Side-chain replacements in an antibody Fv against a Mesorhizobium DUF465 protein

The target is a DUF465 domain-containing protein from Mesorhizobium sp. NZP2298, possibly a single domain of it: MRGRSWIKALRQDEARLVRARIAELERNLTAASPARGRQQRQEAGHELRNAKLRLERLQECIASIP

The starting binder is an antibody Fv: VH: QVQLQQSGAELVRPGTSVKVSCKASGYTFTNLLMEWIKQRPGQGLEWIGVINPSNGDTNYNEKFRVKATLTADKSSSTAYMQLSSLTSDDSAVYFCARSGYDYWGQGTLVTVSA VL: DIVMTQAAPSVPVTPGESVSISCRSSKSLVDSHGNTYLFWFLQRPGQSPQVLIYRLSLRFSGVPDRFSGSGSGTAFTLRISRVEAEDVGVYYCMQNYTESITFGSGTRLEIK

Here is the predicted structure of the unmutated complex.
Amino acid sequence: MRGRSWIKALRQDEARLVRARIAELERNLTAASPARGRQQRQEAGHELRNAKLRLERLQECIASIP
Amino acid sequence: QVQLQQSGAELVRPGTSVKVSCKASGYTFTNLLMEWIKQRPGQGLEWIGVINPSNGDTNYNEKFRVKATLTADKSSSTAYMQLSSLTSDDSAVYFCARSGYDYWGQGTLVTVSA
Amino acid sequence: DIVMTQAAPSVPVTPGESVSISCRSSKSLVDSHGNTYLFWFLQRPGQSPQVLIYRLSLRFSGVPDRFSGSGSGTAFTLRISRVEAEDVGVYYCMQNYTESITFGSGTRLEIK
Repeated sequence: MRGRSWIKALRQDEARLVRARIAELERNLTAASPARGRQQRQEAGHELRNAKLRLERLQECIASIP
Repeated sequence: QVQLQQSGAELVRPGTSVKVSCKASGYTFTNLLMEWIKQRPGQGLEWIGVINPSNGDTNYNEKFRVKATLTADKSSSTAYMQLSSLTSDDSAVYFCARSGYDYWGQGTLVTVSA
Repeated sequence: DIVMTQAAPSVPVTPGESVSISCRSSKSLVDSHGNTYLFWFLQRPGQSPQVLIYRLSLRFSGVPDRFSGSGSGTAFTLRISRVEAEDVGVYYCMQNYTESITFGSGTRLEIK
């Protein structure tokens, strides 16, 4: 039987990755790159919403681990 | 910038031991777990185990529990893996990777040859 | 342990075309909160593996949007549109649903 403390630490480390990705996506949208077209900005916005949803789901998992 | 720098290739004889190092820089070493992965030629990746550098706790793949010993030195920000009682099955490239798998060491080739 | 199966050992591709790489798990990788613990890695010749996709479909920082991941609880696909020469290498799926991490056997992307 595997210890739950290890899986919680792994999930917390993964949440770090998702937070870093969210921060990157927010910076890219805020910077409004001149080379970035409207369609690319819409796709980045969708990716940002998806990343935020994934973080919420992961945080629910982490909270459920004793 | 994050970097995991591994020690150089090893050519060793069967029955001996080898110790591979993985020096971390560009982040706080004790904040993340460090994982070790084996890759034999022509075969896939195998997870060896994980160490928590802040307290030295380890968790091993059962296949490697006797073979591998993971340690960490906080003062040098370096993780170590020792492989014991080497056989030709231990010939592989060994990687360290920090938890989350976003950064990997460059790999250390261990060749066990009679 | 959870077995990860990549049935195709190689997939040929012409640069500029799209390709899909398949992976199956012996057990569902979905938890009660809807998280799917599937990763995709690329290992280019002579290099360490690098993460492309984590948590089924979330691209790692710096990964082009021509890489996308999708799937169900046990069947997964990595899609690469407009393949470039630098995409050549071996693609591995991996699960960390359990602490006993397992990888697929790899699928080599080859120029036709």

Binder residues carry the prefix H: for the heavy chain or L: for the light, and target residues have none. Numbering is sequential along each chain and follows no antibody scheme. Nothing here has been made or assayed, so the structures and binding effects are all predictions.

The site is helical and mixes exposed hydrophobic side chains with many charged ones. In the starting model, the heavy chain surrounds Trp6, hydrogen-bonds to Asp13 and forms a salt bridge to Arg16. CDR-L3 meets Ile7, Arg11 and Glu14. CDR-L2 and the adjacent framework run from Leu17, Val18, Arg21 and Glu24 across to Glu47, Ala51 and Arg54, while CDR-L1 reaches the stretch from Arg57 to Ser64. Each mutant is built on the running best, initially the starting Fv, and judged against it.

1. H:R98Y/L:L58P is expected to weaken binding severely. H:Arg98 sits at the base of CDR-H3, close to the like charge of Arg16, and L:Leu58 in CDR-L2 rests on Val18 and Ala51. The mutant has no reliably placed complex, so its contacts are unknown. Proline may distort CDR-L2, or tyrosine may disturb CDR-H3, but the two effects cannot be separated. Neither replacement is kept.

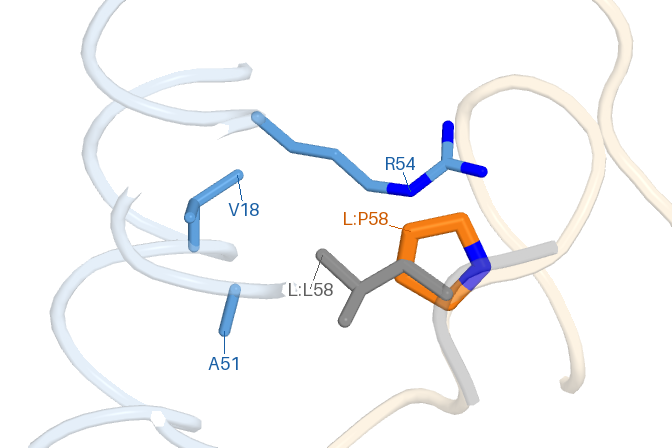
The L:L58P site beside Val18, Ala51 and Arg54, with the old side chain gray, the new one orange and target residues blue. Each close-up shows one of several predicted models, with close polar atoms joined by dashes; the text counts only contacts that most of the models share.

2. After H:R98E, the binder is predicted to bind far more loosely. On charge alone, glutamate should turn a repulsion from Arg16 into an attraction, yet again the model finds no dependable pose. Since both tyrosine and glutamate at this position accompany that result, the arginine probably supports the shape of CDR-H3, a common role at the base of this loop. The starting Fv remains the running best.

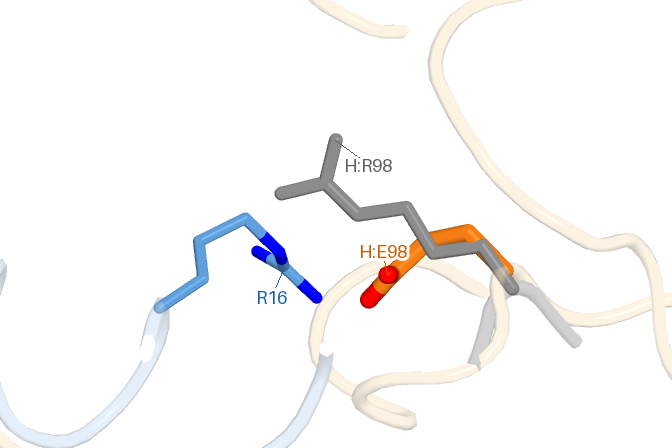
H:R98E near Arg16, with the mutant laid onto the earlier design's pose.

3. What H:G100T/L:H33F produces, in the model, is tighter binding. H:Gly100 only grazes Arg16 and Leu17, whereas threonine gives CDR-H3 a small side chain that packs against Asp13 and Leu17. In CDR-L1, phenylalanine retains the histidine's packing on Glu60 and Cys61 and exchanges its hydrogen bond to Ser64 for packing. L:Arg55 also settles against Glu14. Closer surface contact plausibly explains the gain, though the share of each replacement is unknown. Both enter the running best.

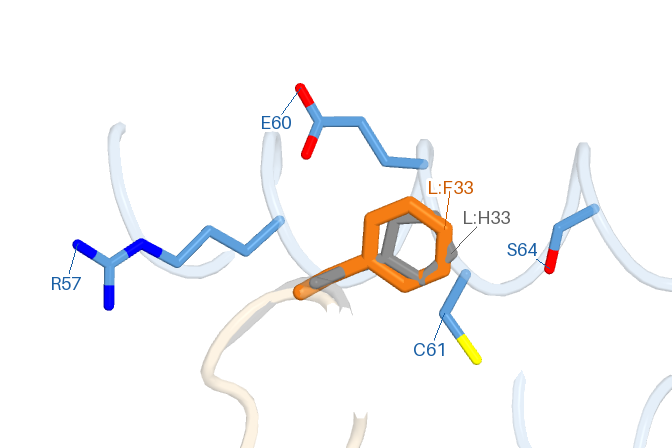
L:H33F with Arg57, Glu60, Cys61 and Ser64.

4. Against the target, L:G34Y/L:S61D/L:E99S makes for a worse predicted binder. L:Tyr34 packs on Arg57, which the glycine scarcely reaches. L:Asp61 gains a salt bridge to Arg21, but gives up the serine's hydrogen bond to Glu24 and puts a negative charge beside it. In CDR-L3, L:Glu99 lies across Gly3, Trp6 and Ile7, while the shorter serine holds only Ile7. L:Arg55 stops packing on Glu14. Repulsion and lost coverage may together outweigh the new contacts, and the mutant is dropped.

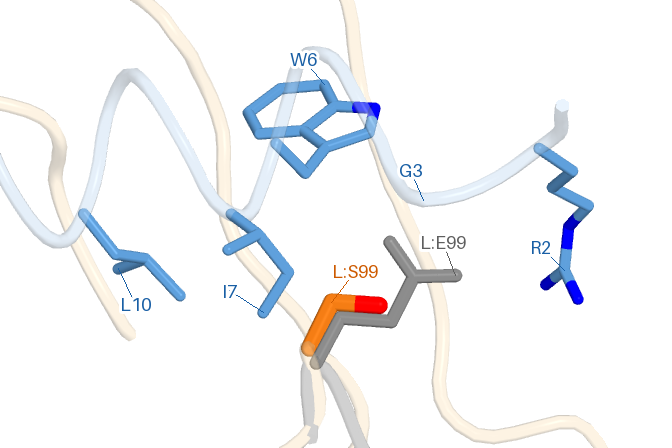
L:E99S with Arg2, Gly3, Trp6, Ile7 and Leu10.

5. Against the running best, the H:T58F/L:N35D mutant loses on predicted affinity. H:Thr58 in CDR-H2 hardly meets Trp6, and phenylalanine there reaches Arg2. L:Asn35 packs on Arg57 and hydrogen-bonds to the backbone of Arg57 and Leu58; aspartate trades all this for a salt bridge to Arg57. Elsewhere, H:Asp102 leaves Leu17, and L:Tyr54 leaves Leu17 and Val18. Aspartate lacks the amide's hydrogen-bond donor, which may matter more than an exposed ion pair, although it is not tested alone. Both replacements are discarded.

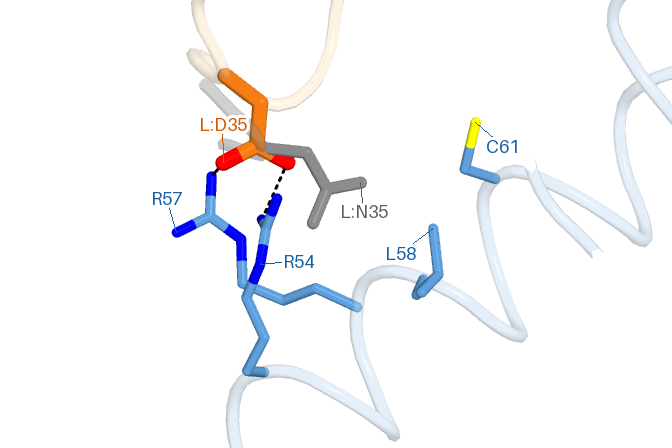
L:N35D with Arg54, Arg57, Leu58 and Cys61.

6. The computed binding call for L:F33E against the target is a loss. Glutamate still packs on Glu60 and Cys61 but no longer on Ser64. This single replacement shows that the position matters in its own right. A broad, neutral ring probably covers this stretch of helix better than a flexible acid, especially next to the negative Glu60. L:Phe33 stays.

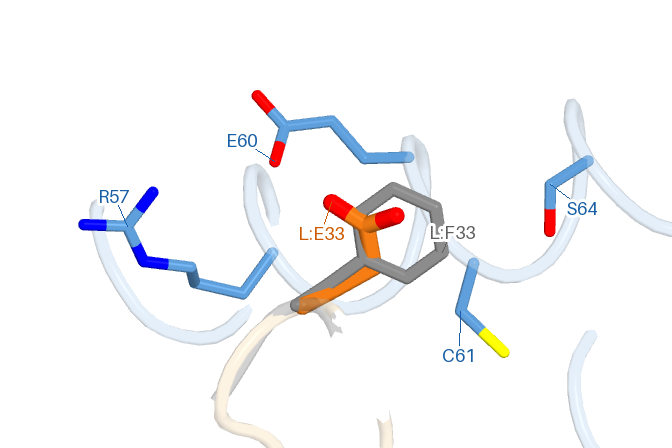
L:F33E with Arg57, Glu60, Cys61 and Ser64.

7. H:T100Q/L:S57R is expected to leave binding about as it is. H:Gln100 keeps Leu17, moves from Asp13 to Glu14 and hydrogen-bonds to the backbone of Leu10. L:Arg57 forms no lasting contact, so the serine's hydrogen bond to Arg54 disappears, although L:Tyr54 now bonds to and packs on that residue. H:Leu32 picks up Leu17 as H:Asp102 releases it, and L:Asn35 loses its bonds to the target backbone. Gains and losses appear to cancel, and the running best is unchanged.

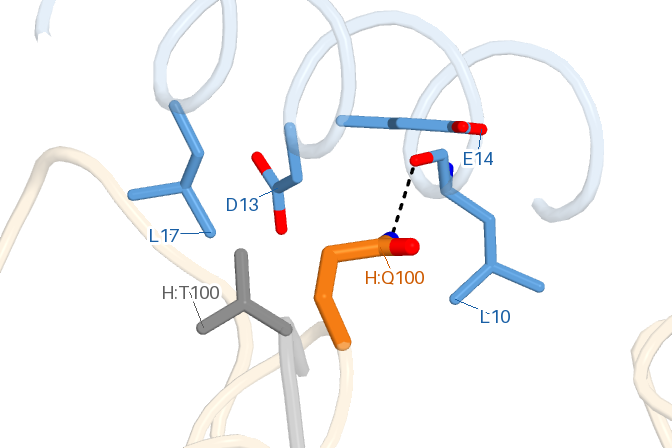
H:T100Q with Leu10, Asp13, Glu14 and Leu17, with the old binder laid onto the new pose.

8. After H:I51P/L:F39I, the binder is predicted to bind much as before. In the running best, H:Ile51 only brushes Trp6 and L:Phe39 only brushes Glu14, and neither new residue holds a contact. H:Leu33 loses its packing on Trp6, H:Asp102 leaves Leu17, and L:Tyr37 loses a hydrogen bond to Arg11. The replaced side chains seem to contribute little directly, but the contacts do not explain why the other losses cost so little. Neither replacement is adopted.

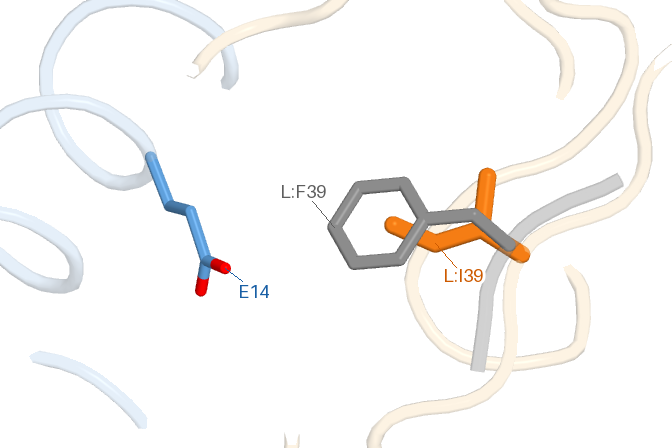
L:F39I near Glu14.

9. What H:I51L/L:G34T/L:Y54L produces is essentially unaltered predicted binding. H:Leu51 stays at the fringe of Trp6, and L:Thr34 at the fringe of Arg57. At framework position L:54, leucine keeps the tyrosine's contact with Leu17 but not with Val18. L:Arg55 comes off Glu14 and L:Leu58 off Arg54. A smaller hydrophobic side chain may suffice beside Leu17, at least in this combination. The running best stands.

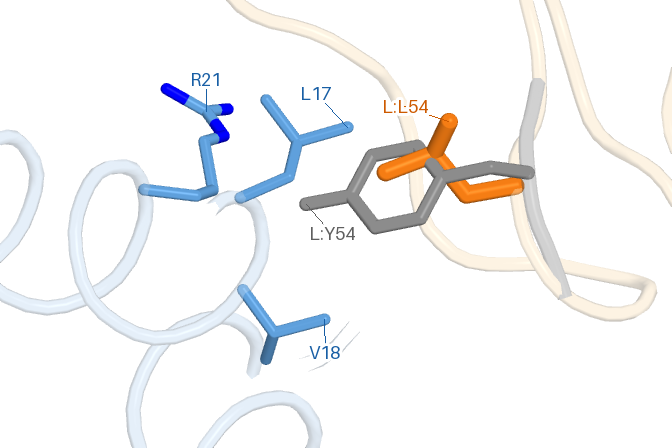
L:Y54L with Leu17, Val18 and Arg21.

10. Against the target, L:F60W makes for a binder of about the same predicted strength. The larger ring in CDR-L2 retains the phenylalanine's packing on Leu17 and extends to Arg21, whose long side chain can lie against an aromatic face. Meanwhile, the backbone of H:Asn31 loses a hydrogen bond to Arg16, which may offset the added contact. The replacement is not taken up from this mutant.

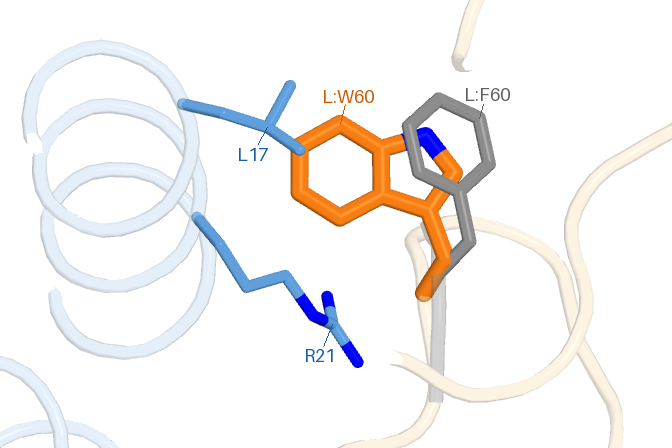
L:F60W with Leu17 and Arg21.

11. Against the running best, the H:T100G/L:F33H/L:E99S mutant loses heavily on predicted affinity. The pose shifts, and none of the replaced positions keeps a stable contact: H:100 leaves Asp13 and Leu17, L:33 leaves Glu60, Cys61 and Ser64, and L:99 leaves Gly3, Trp6 and Ile7. The H:Asn31 bond to Arg16 and the L:Arg55 packing on Glu14 also go. This sequence is simply the starting Fv with L:E99S, which suggests that serine helps unseat the complex when H:Thr100 and L:Phe33 are absent. The mutant is rejected.

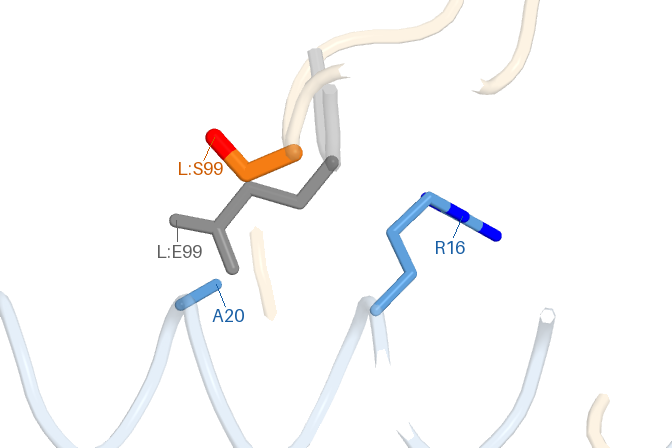
L:E99S with Arg16 and Ala20, with the old binder laid onto the new pose.

12. The computed binding call for H:S99Y/L:F33I/L:N96Q is a large loss. Before replacement, H:Ser99 packs on and hydrogen-bonds to Asp13, L:Phe33 covers Glu60, Cys61 and Ser64, and the backbone of L:Asn96 bonds to Arg11. The mutant cannot be positioned with confidence. Tyrosine may be too bulky for the serine's place against Asp13, and isoleucine removes the CDR-L1 ring, but no single cause can be assigned. None of these is carried forward.

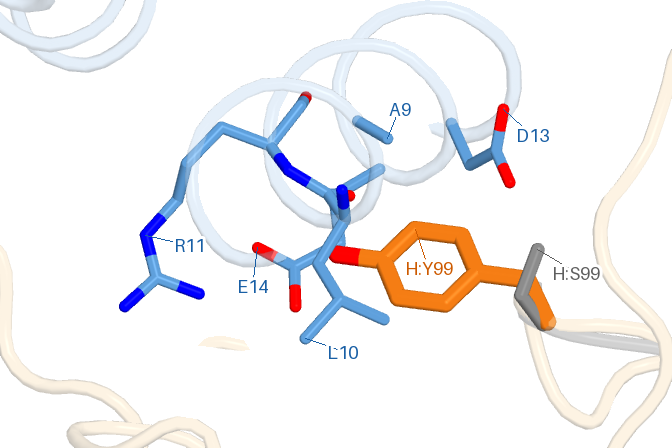
H:S99Y with Ala9, Leu10, Arg11, Asp13 and Glu14, with the mutant laid onto the earlier design's pose.

13. H:N52L/L:G34S/L:L58R is expected to weaken binding. H:Leu52 keeps the asparagine's contact with Trp6 and adds Arg4, while L:Ser34 remains marginal to Arg57. The clearest loss of contact is at L:58, where leucine packs on Ala51 and Arg54 but arginine merely skims Asn50 and Arg54. L:Arg55 now lies near the like charge of Arg54. H:Asp102 loses Leu17, L:Tyr54 loses Val18, and L:Asn35 loses its bond to the Leu58 backbone. Exchanging hydrophobic packing for more positive charge is a plausible cause, though not an isolated one. The running best is retained.

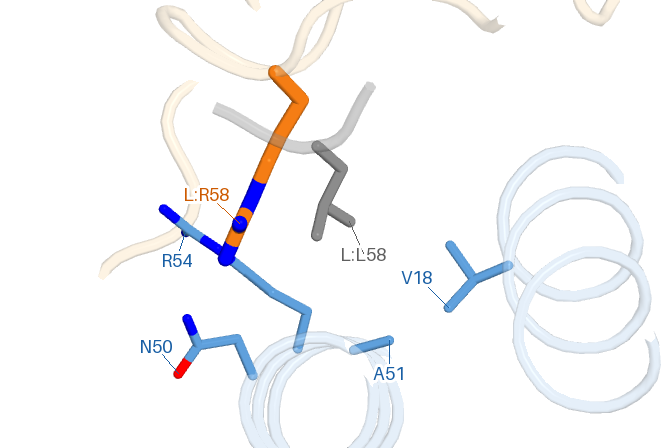
L:L58R with Val18, Asn50, Ala51 and Arg54.

14. After L:Y37F/L:F60W/L:I101R, the binder is predicted to bind more tightly. Without the hydroxyl, L:Phe37 gives up a hydrogen bond to Arg11 but still packs there and adds Leu58. L:Trp60 again spans Leu17 and Arg21. In CDR-L3, L:Ile101 has no persistent contact, whereas arginine reaches Leu10, presumably with its hydrocarbon stem. L:Asn96 also gains Leu10 as H:Leu33 loses it, and L:Arg55 loses its packing and salt bridge with Glu14. Because L:F60W alone is neutral, the gain probably depends on one or both of the other replacements. All three join the running best.

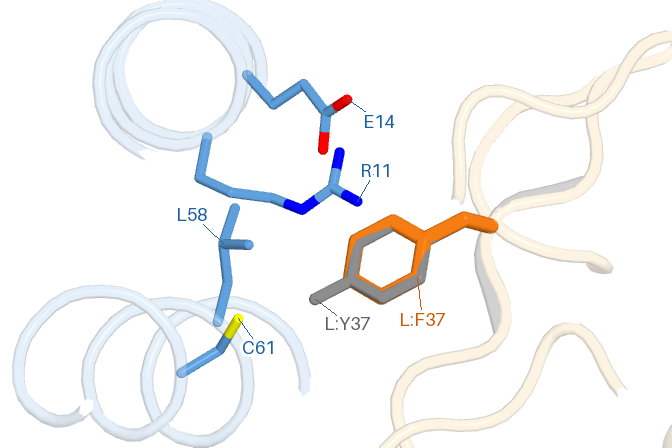
L:Y37F with Arg11, Glu14, Leu58 and Cys61.

15. What L:E99T produces is almost unaltered binding in the model. Threonine lets go of Gly3 but keeps both Trp6 and Ile7, so the negative charge seems dispensable. Serine misses Trp6 in the mutants that carry it, and threonine's extra methyl group may preserve enough packing, although the backgrounds differ. L:Glu99 stays.

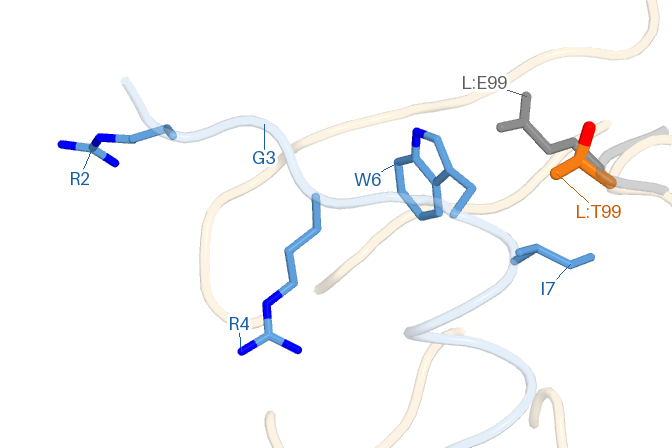
L:E99T with Arg2, Gly3, Arg4, Trp6 and Ile7.

16. Against the target, H:N59M makes for no appreciable change in predicted binding. Asparagine and methionine both pack on Trp6 from CDR-H2, and no other contact changes. The indole already has several binder residues around it, so a more hydrophobic neighbor here may have little left to cover. H:Asn59 is kept.

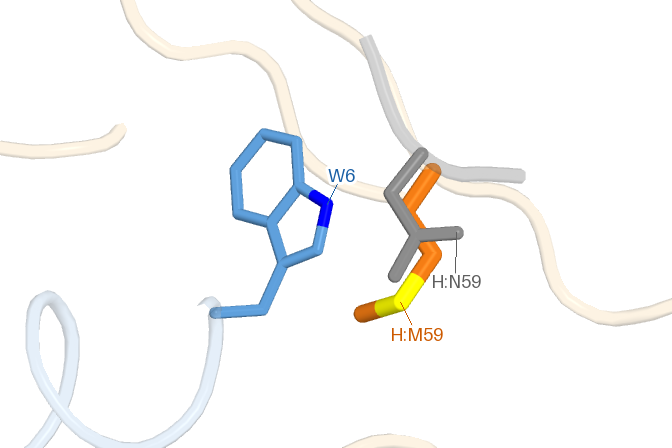
H:N59M beside Trp6.

17. Against the running best, the L:N96I mutant wins on predicted affinity. Isoleucine preserves the backbone hydrogen bond to Arg11 but gives up the asparagine's packing on Leu10 and its hydrogen bond to Glu14. The new contacts arise elsewhere: L:Phe37 packs on Glu14 in place of Leu58, L:Phe39 on Leu17, and L:Tyr54 on Arg21. The replacement earns the credit, but its effect looks indirect, perhaps a reseating of the light chain's aromatic rings against the helix. It becomes part of the running best.

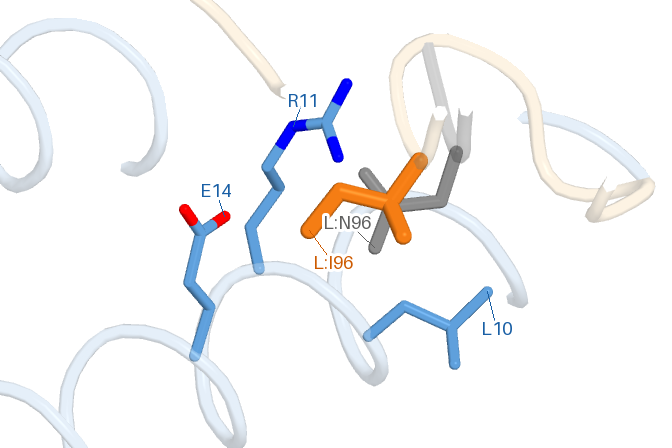
L:N96I with Leu10, Arg11 and Glu14.

18. The computed binding call for L:F37L is a loss. Leucine still packs on Arg11 but no longer reaches Glu14. L:Asn35 loses its bond to the Leu58 backbone, and L:Arg55 loses its bond to the Arg54 backbone, though it also moves away from that residue's charge. The ring probably fills space and supports neighboring contacts in a way that leucine cannot. L:Phe37 stays.

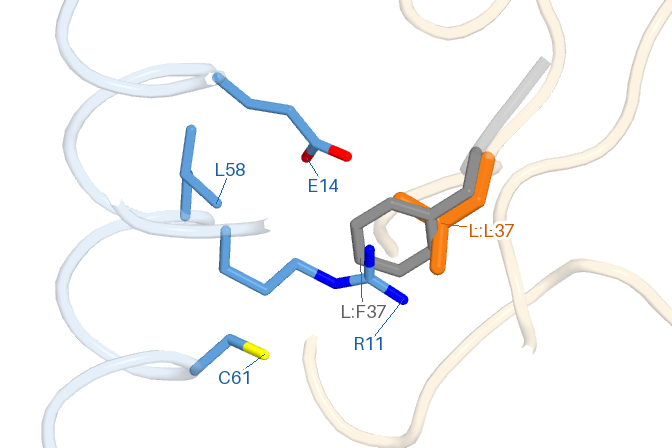
L:F37L with Arg11, Glu14, Leu58 and Cys61.

The overall best is mutant 17, which carries H:G100T/L:H33F/L:Y37F/L:F60W/L:N96I/L:I101R. It has a confidently modelled interface and is predicted to bind far better than the starting Fv.

Its sequence is: VH: QVQLQQSGAELVRPGTSVKVSCKASGYTFTNLLMEWIKQRPGQGLEWIGVINPSNGDTNYNEKFRVKATLTADKSSSTAYMQLSSLTSDDSAVYFCARSTYDYWGQGTLVTVSA VL: DIVMTQAAPSVPVTPGESVSISCRSSKSLVDSFGNTFLFWFLQRPGQSPQVLIYRLSLRWSGVPDRFSGSGSGTAFTLRISRVEAEDVGVYYCMQIYTESRTFGSGTRLEIK

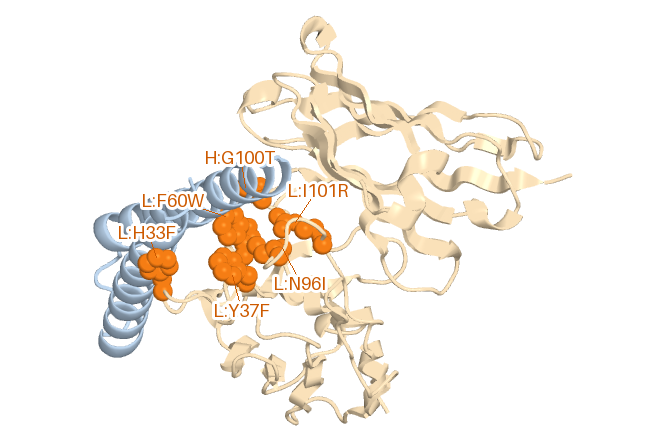
The whole final complex, with the target pale blue, the binder pale orange and side chains that differ from the start as orange spheres.

For this target, the predictions favor close packing along the helices, including against their charged side chains. The firmest preferences, each supported by a single replacement, are a neutral ring at L:33 over Glu60, Cys61 and Ser64, a ring at L:37 over Arg11 and Glu14, and isoleucine over asparagine at L:96. Combined replacements also favor threonine over glycine at H:100, beside Asp13 and Leu17, and are consistent with a long side chain at L:101 reaching Leu10. There is latitude at L:60, where either phenylalanine or tryptophan covers Leu17, and around Trp6, where H:59 accepts methionine and L:99 accepts threonine.

The models also favor retaining H:Arg98 despite its proximity to Arg16. With less certainty, they support a small H:Ser99 against Asp13, a hydrophobic L:Leu58 on Ala51, the L:Asn35 amide against the target backbone, and a neutral L:Ser61 beside Glu24. They argue against serine at L:99, leucine at L:37, and charges placed by simple pairing: every mutant that introduces an acid is predicted to bind worse, even when a new salt bridge forms.